The target is the small ribosomal subunit protein bS6.

Target sequence: MLMKTYEVMFIIIPNAAEEEIDKVIGQMEAGVKSMQGEVVSVEKMGKRKLAYRIGKFEEGFYVLFNIKANGEVVKEFERRLRVADSVLRYITVRVDKALKRVEKVKAIRLKKVRRKSRGVQPEATATGI

Starting minibinder sequence: GESFAERFERIMKKRAKNAKSPEEILEAAKEALKEAFREMRRRGEYFSRKEFIEQLLDVGAPYVKEAGETFDFSEFYYQ

Every verdict on binding here rests on interface scores computed from predicted structures, not on measurement.

Step 1 applies E9W/L57Y/Y77R to the starting design, the initial reference, and the result is far inferior by the score. In the reference, binder Glu9 on helix 1 hydrogen-bonds to target Tyr52, and binder Tyr77 on helix 4 rests against target Ala98 and Val102. Binder Leu57, on helix 3, sits on the target's sheet among Met9, Phe10, Ile11, Tyr62, Arg89, Tyr90 and Ile91. A bulky tyrosine may not fit there, but the variant cannot be placed reliably, and no single change can be blamed.

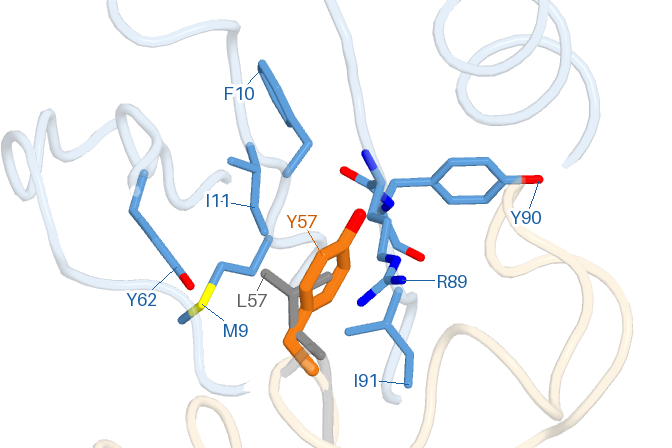
L57Y, with the variant laid onto the earlier pose, showing the old side chain in gray, the new one in orange and target residues including Met9, Ile11, Tyr62 and Ile91 in blue. The close-ups each come from a single predicted structure, whose polar contacts are dashed; some don't hold up in repeat predictions, and the text doesn't count them.

Step 2, L57Y/Q79N, is also far inferior by the score. Again the prediction finds no trustworthy placement. Binder Gln79 ends the chain and touches only target Arg109 in the reference, whereas binder Leu57 is closely surrounded. Crowding by the tyrosine, common to both steps, is the likelier cause, although it is not tested alone.

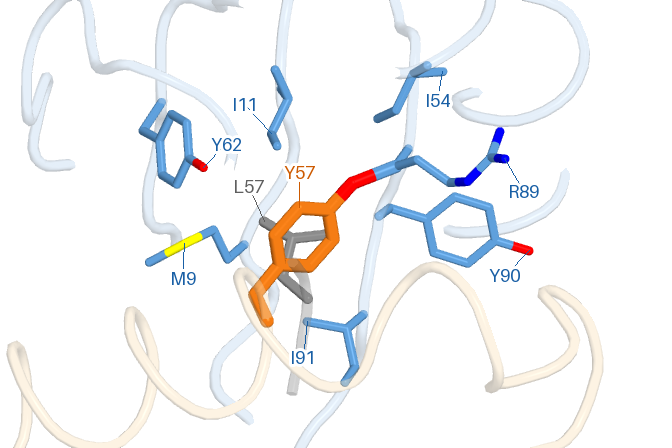
L57Y with target Met9, Ile11, Tyr62, Arg89, Tyr90 and Ile91.

In step 3, L56M leaves the score about level. Binder Leu56, on helix 3, only grazes target Ile91 and Val93, while the longer methionine settles against Ile91. The binder also shifts: its Asp58 gains a backbone hydrogen bond with target Arg89, but its Arg41 comes close to the like-charged target Arg109. These effects may cancel, and the change is not kept.

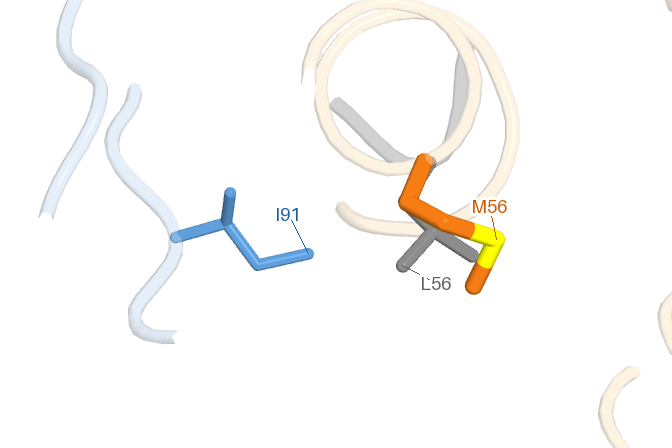
L56M beside target Ile91, with the old binder laid onto the new pose.

Step 4 tries L57I, which scores on a par with the reference. Isoleucine keeps the leucine's contacts on the target's sheet, apart from Tyr62. The site therefore seems to tolerate different branching when size and hydrophobic character are preserved. With no clear gain, the binder keeps Leu57.

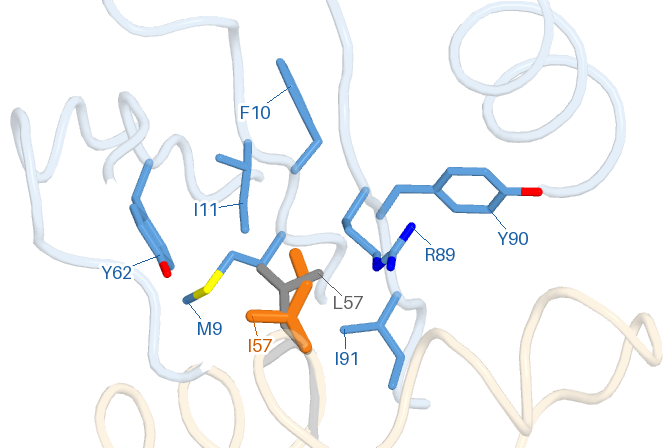
L57I among target Met9, Phe10, Ile11, Tyr62, Arg89, Tyr90 and Ile91.

The pair F8M/V59I, in step 5, is inferior by the score. Binder Phe8, on helix 1, brushes Tyr52 in a target loop, and methionine there makes no lasting contact. On helix 3, binder Ile59 leans on the same tyrosine, as valine did. Farther away, binder Tyr77 loses touch with target Val102. These modest differences do not clearly explain the decline, and both changes are dropped.

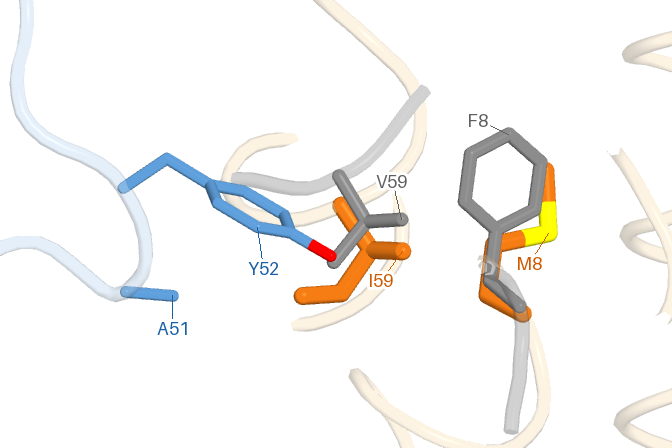
F8M/V59I near target Ala51 and Tyr52.

Step 6 combines K50H/E54N/S74L and proves far inferior by the score. In the reference, binder Lys50 forms a salt bridge with target Glu43 while lying across Met45 and Leu64, and binder Glu54 pairs with target Arg48. Binder Ser74, on helix 4, meets target Ala98 and Arg101. Shorter, largely neutral side chains would be expected to give up both helix 3 salt bridges, but without a dependable model of the complex the cause stays open.

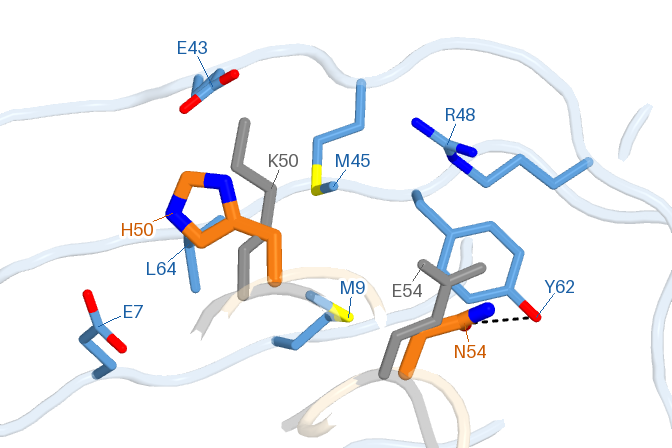
K50H/E54N with target Met9, Glu43, Met45, Arg48, Tyr62 and Leu64.

With E54I, step 7 is superior by the score. Binder Glu54 lay against target Met9 and Tyr62 as well as pairing with Arg48. Isoleucine gives up the salt bridge, yet still touches all of these and adds target Met45. The patch is largely nonpolar, as is the stem of an arginine, so covering it is probably worth more than a charge pair that must shed water to form. This design becomes the reference.

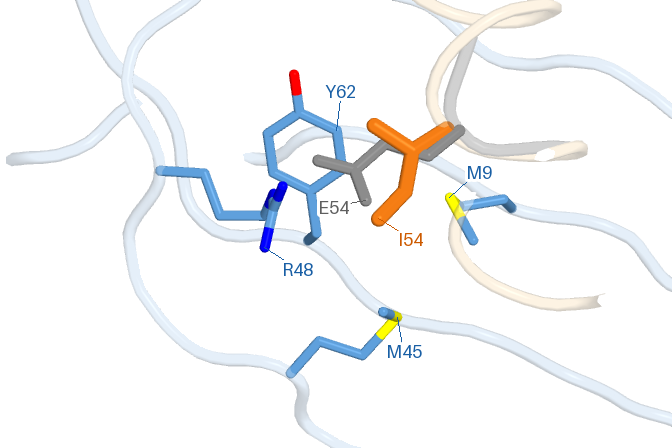
E54I with target Met9, Met45, Arg48 and Tyr62.

Step 8 makes R49M, and the score is essentially unchanged. Binder Arg49, on helix 3, forms a salt bridge with Glu7 on the target's sheet, which methionine hardly reaches. Elsewhere, binder Tyr78 picks up target Val105, while binder Ile54 and Tyr77 lose target Tyr62 and Val95, respectively. The salt bridge appears dispensable, but removing it brings no benefit, so the arginine stays.

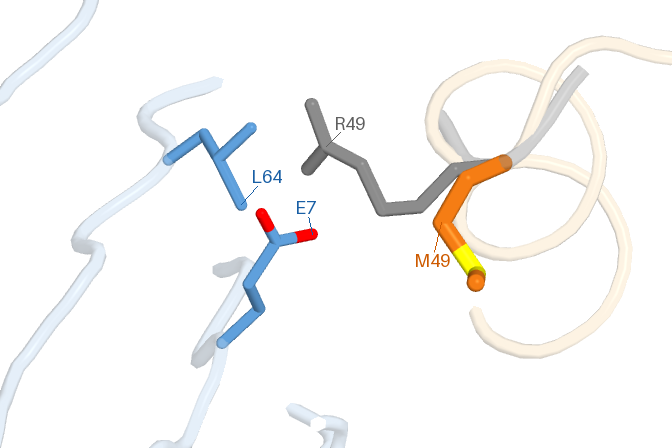
R49M beside target Glu7 and Leu64.

In step 9, L57D/D58N gives a design far inferior by the score. Binder Asp57 forms a salt bridge with target Arg89 but retains only Met9 from the leucine's broad packing. Binder Asp58 touched target Ala51 and hydrogen-bonded to Tyr62, whereas asparagine keeps only Ala51. As the binder shifts, its Arg49 pairs with target Glu43, but its Glu9 and Pro62 leave target Tyr52 and Arg89. The new charge pairs seem a poor exchange for the lost packing and hydrogen bonds.

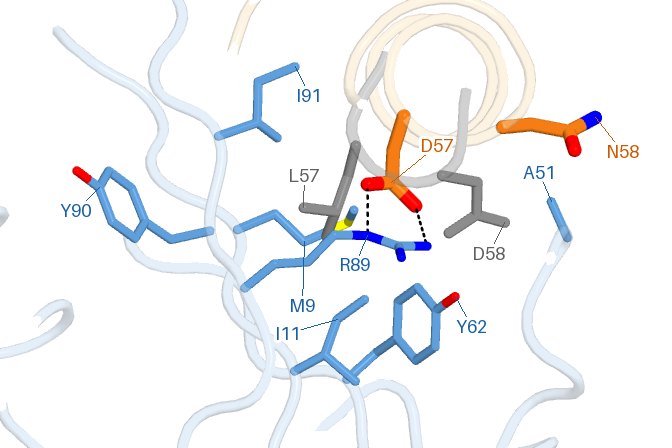
L57D/D58N with target Met9, Ile11, Ala51, Tyr62 and Arg89.

Q79D, in step 10, roughly ties with the reference and is not carried forward. In the current reference, the binder's terminal Gln79 has no persistent partner on the target, and aspartate finds none either. An exposed chain end can probably take a charge at little cost.

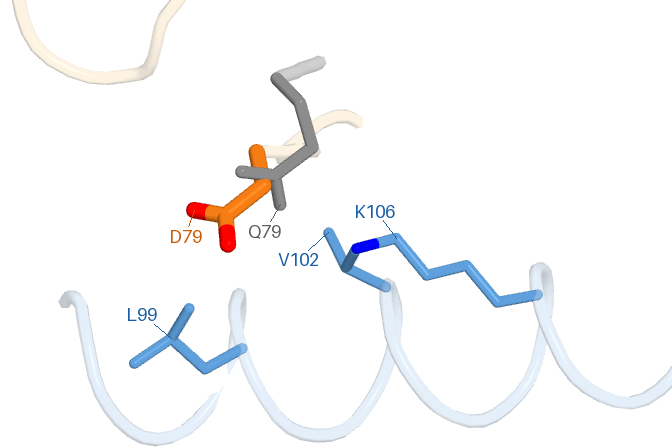
Q79D with target Leu99, Val102 and Lys106.

Step 11 introduces L57S/A67V, which is inferior by the score. The small, polar serine at binder position 57 reaches only target Met9, and binder Ile54 loses its own contact with that methionine. Later on helix 3, binder Ala67 sat against target Glu78, while valine only skims Glu78 and Thr92. The effects cannot be separated, but leaving the leucine's site underfilled is a plausible cause.

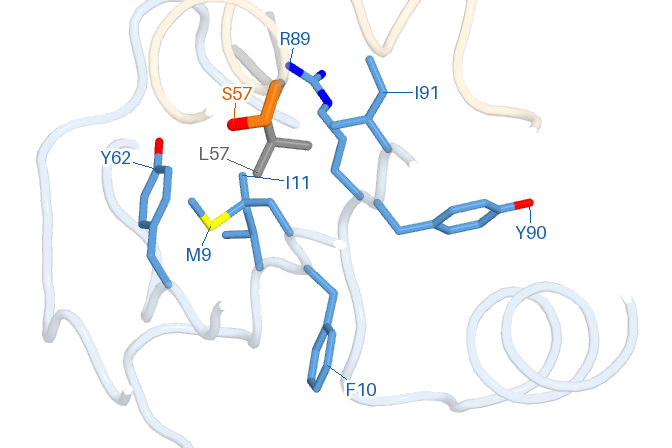
L57S among target Met9, Phe10, Ile11, Tyr62 and Ile91.

In step 12 the change is D58T, and by the score it is inferior. Threonine loses the aspartate's hydrogen bond to target Tyr62 and makes only glancing contact with Ala51, Tyr52, Tyr62 and Arg89. New contacts from binder Lys50 to target Leu64 and binder Tyr78 to target Arg101 do not make up for this. Since asparagine also lacked the bond in step 9, a carboxylate seems the best partner tried for the tyrosine hydroxyl.

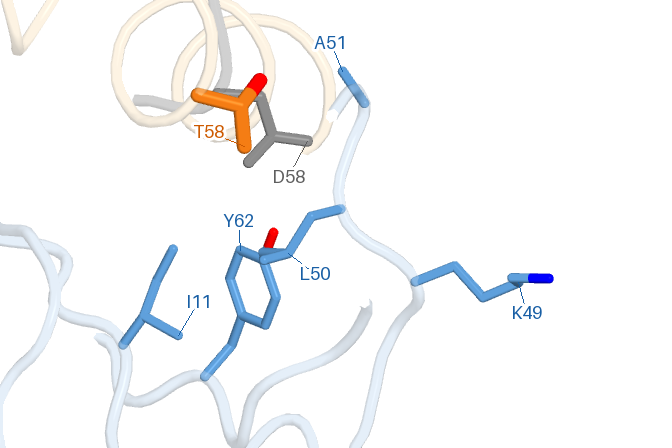
D58T with target Ile11, Lys49, Leu50, Ala51 and Tyr62.

Step 13, R49E/L56F/A67G, comes out far inferior by the score. No reliable pose emerges, so any explanation rests on general chemistry. Binder Glu49 would face target Glu7, turning attraction into repulsion, which the neutral methionine of step 8 avoided. Phenylalanine could also crowd target Ile91 and Val93, and glycine could loosen the binder's helix 3.

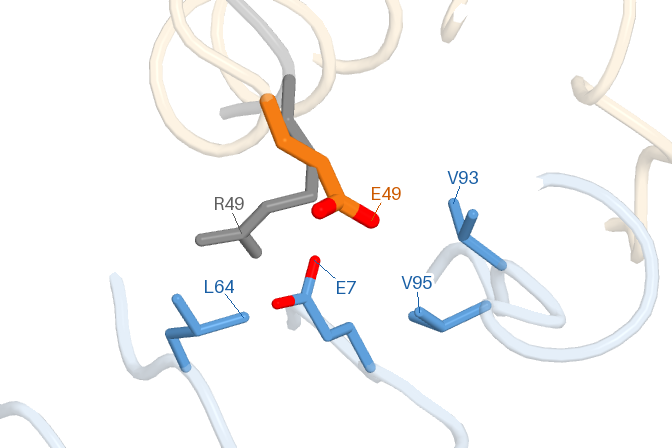
R49E with target Glu7, Leu64, Val93 and Val95.

Step 14 pairs L56M/Q79S and scores about even with the reference. Binder Met56 again rests on target Ile91, while binder Ser79 just brushes target Arg109. Against this, binder Ile54 loses target Tyr62 and binder Tyr77 loses target Val95. As in step 3, a closer local contact yields no net gain, and the reference stands.

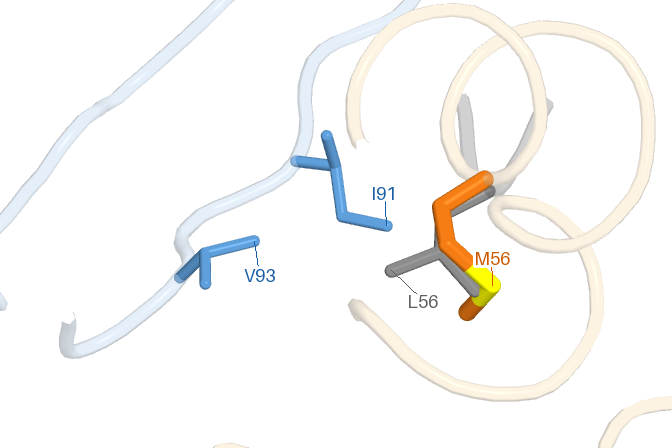
L56M beside target Ile91 and Val93.

The charge reversal E9K, in step 15, is inferior by the score. Binder Glu9 both lies against target Tyr52 and hydrogen-bonds to it, whereas lysine holds no steady contact. Binder Ile54 also loses target Tyr62, though binder Lys50 gains target Leu64. A lysine side chain cannot accept a hydrogen bond from tyrosine, so the change probably removes a useful tether between helix 1 and this target loop.

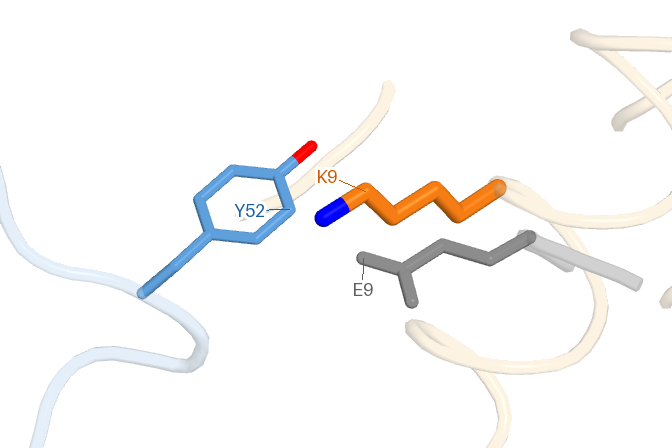
E9K beside target Tyr52.

Step 16 brings F52I/I54M/S74A and is superior by the score. Binder position 52 has no stable target contact before or after. Binder Met54 remains a nonpolar cover for target Met9, Arg48 and Tyr62, though it no longer meets Met45, and binder Ala74 touches target Lys97 where serine touched Ala98. The pose shifts, bringing binder Lys50, Lys65 and Thr70 onto target Leu64, Tyr90 and Thr92, respectively, while binder Tyr77 leaves target Val95. This reseating may underlie the gain, but no one change can be credited. All three pass into the new reference.

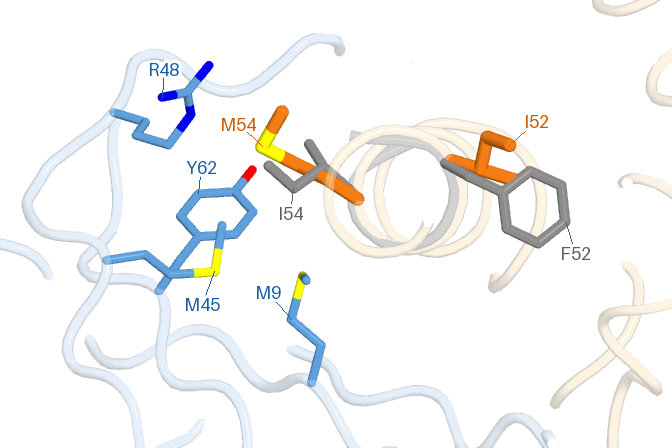
F52I/I54M with target Met9, Met45, Arg48 and Tyr62.

In step 17, K65E/F71L is superior by the score and becomes the reference. Binder Lys65, on helix 3, lay against target Tyr90, while glutamate only grazes Tyr90 and Arg82. In the following loop, binder Phe71 touched target Ile91 and Val93 and made backbone hydrogen bonds with Thr92 and Arg94; leucine keeps only the Arg94 bond. Meanwhile binder Val64 gains target Ile91, and binder Thr70 gains target Tyr6. The changed residues' own contacts do not explain the gain. The smaller leucine may let its neighbours settle, or the negative charge may suit the nearby target Arg82.

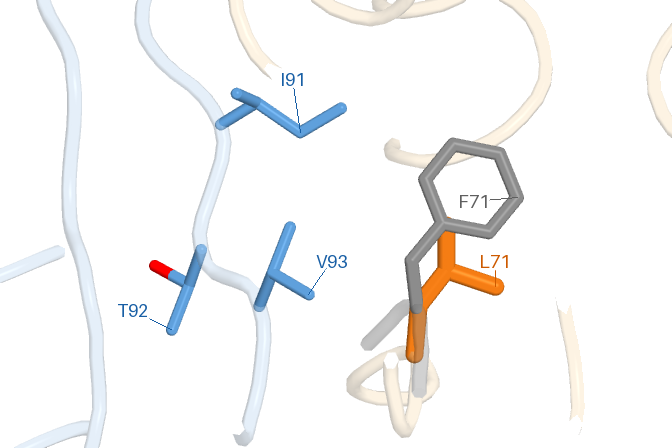
F71L with target Ile91, Thr92 and Val93.

The best design overall carries F52I/E54M/K65E/F71L/S74A. It is far superior to the start by the score, and its interface is predicted with confidence.

Final sequence: GESFAERFERIMKKRAKNAKSPEEILEAAKEALKEAFREMRRRGEYFSRKEIIMQLLDVGAPYVEEAGETLDFAEFYYQ

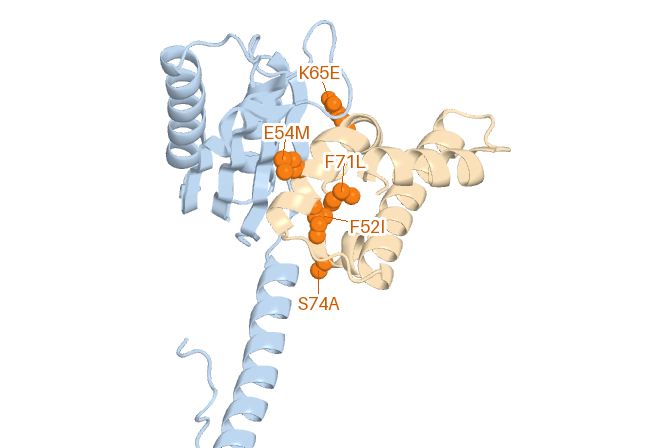
The whole final complex, with the target in pale blue, the binder in pale orange and side chains that differ from the start as orange spheres.

The predictions favor a binder that lays nonpolar side chains from helix 3 across the target's sheet. Binder position 57 suits leucine or isoleucine, among target Met9, Ile11 and Ile91. Binder position 54 does better with isoleucine than glutamate and holds methionine in the best design, while the unvaried binder Ile53 covers target Met9 and Val93. At the rim, the predictions favor carboxylates at binder positions 9 and 58, hydrogen-bonded to target Tyr52 and Tyr62.

In the final model, binder Arg49 and Lys50 pair with target Glu7 and Glu43, although the arginine appears replaceable by methionine. Binder Leu71 and Phe73 make backbone hydrogen bonds to target Arg94, and binder Asp72 and Glu75 form salt bridges with target Arg94 and Lys97. The changes to avoid in the binder are lysine at 9 and threonine at 58 and, on the weaker evidence of combined changes, an aromatic, charged or small polar residue at 57, a negative charge at 49, and short polar replacements at 50 and 54.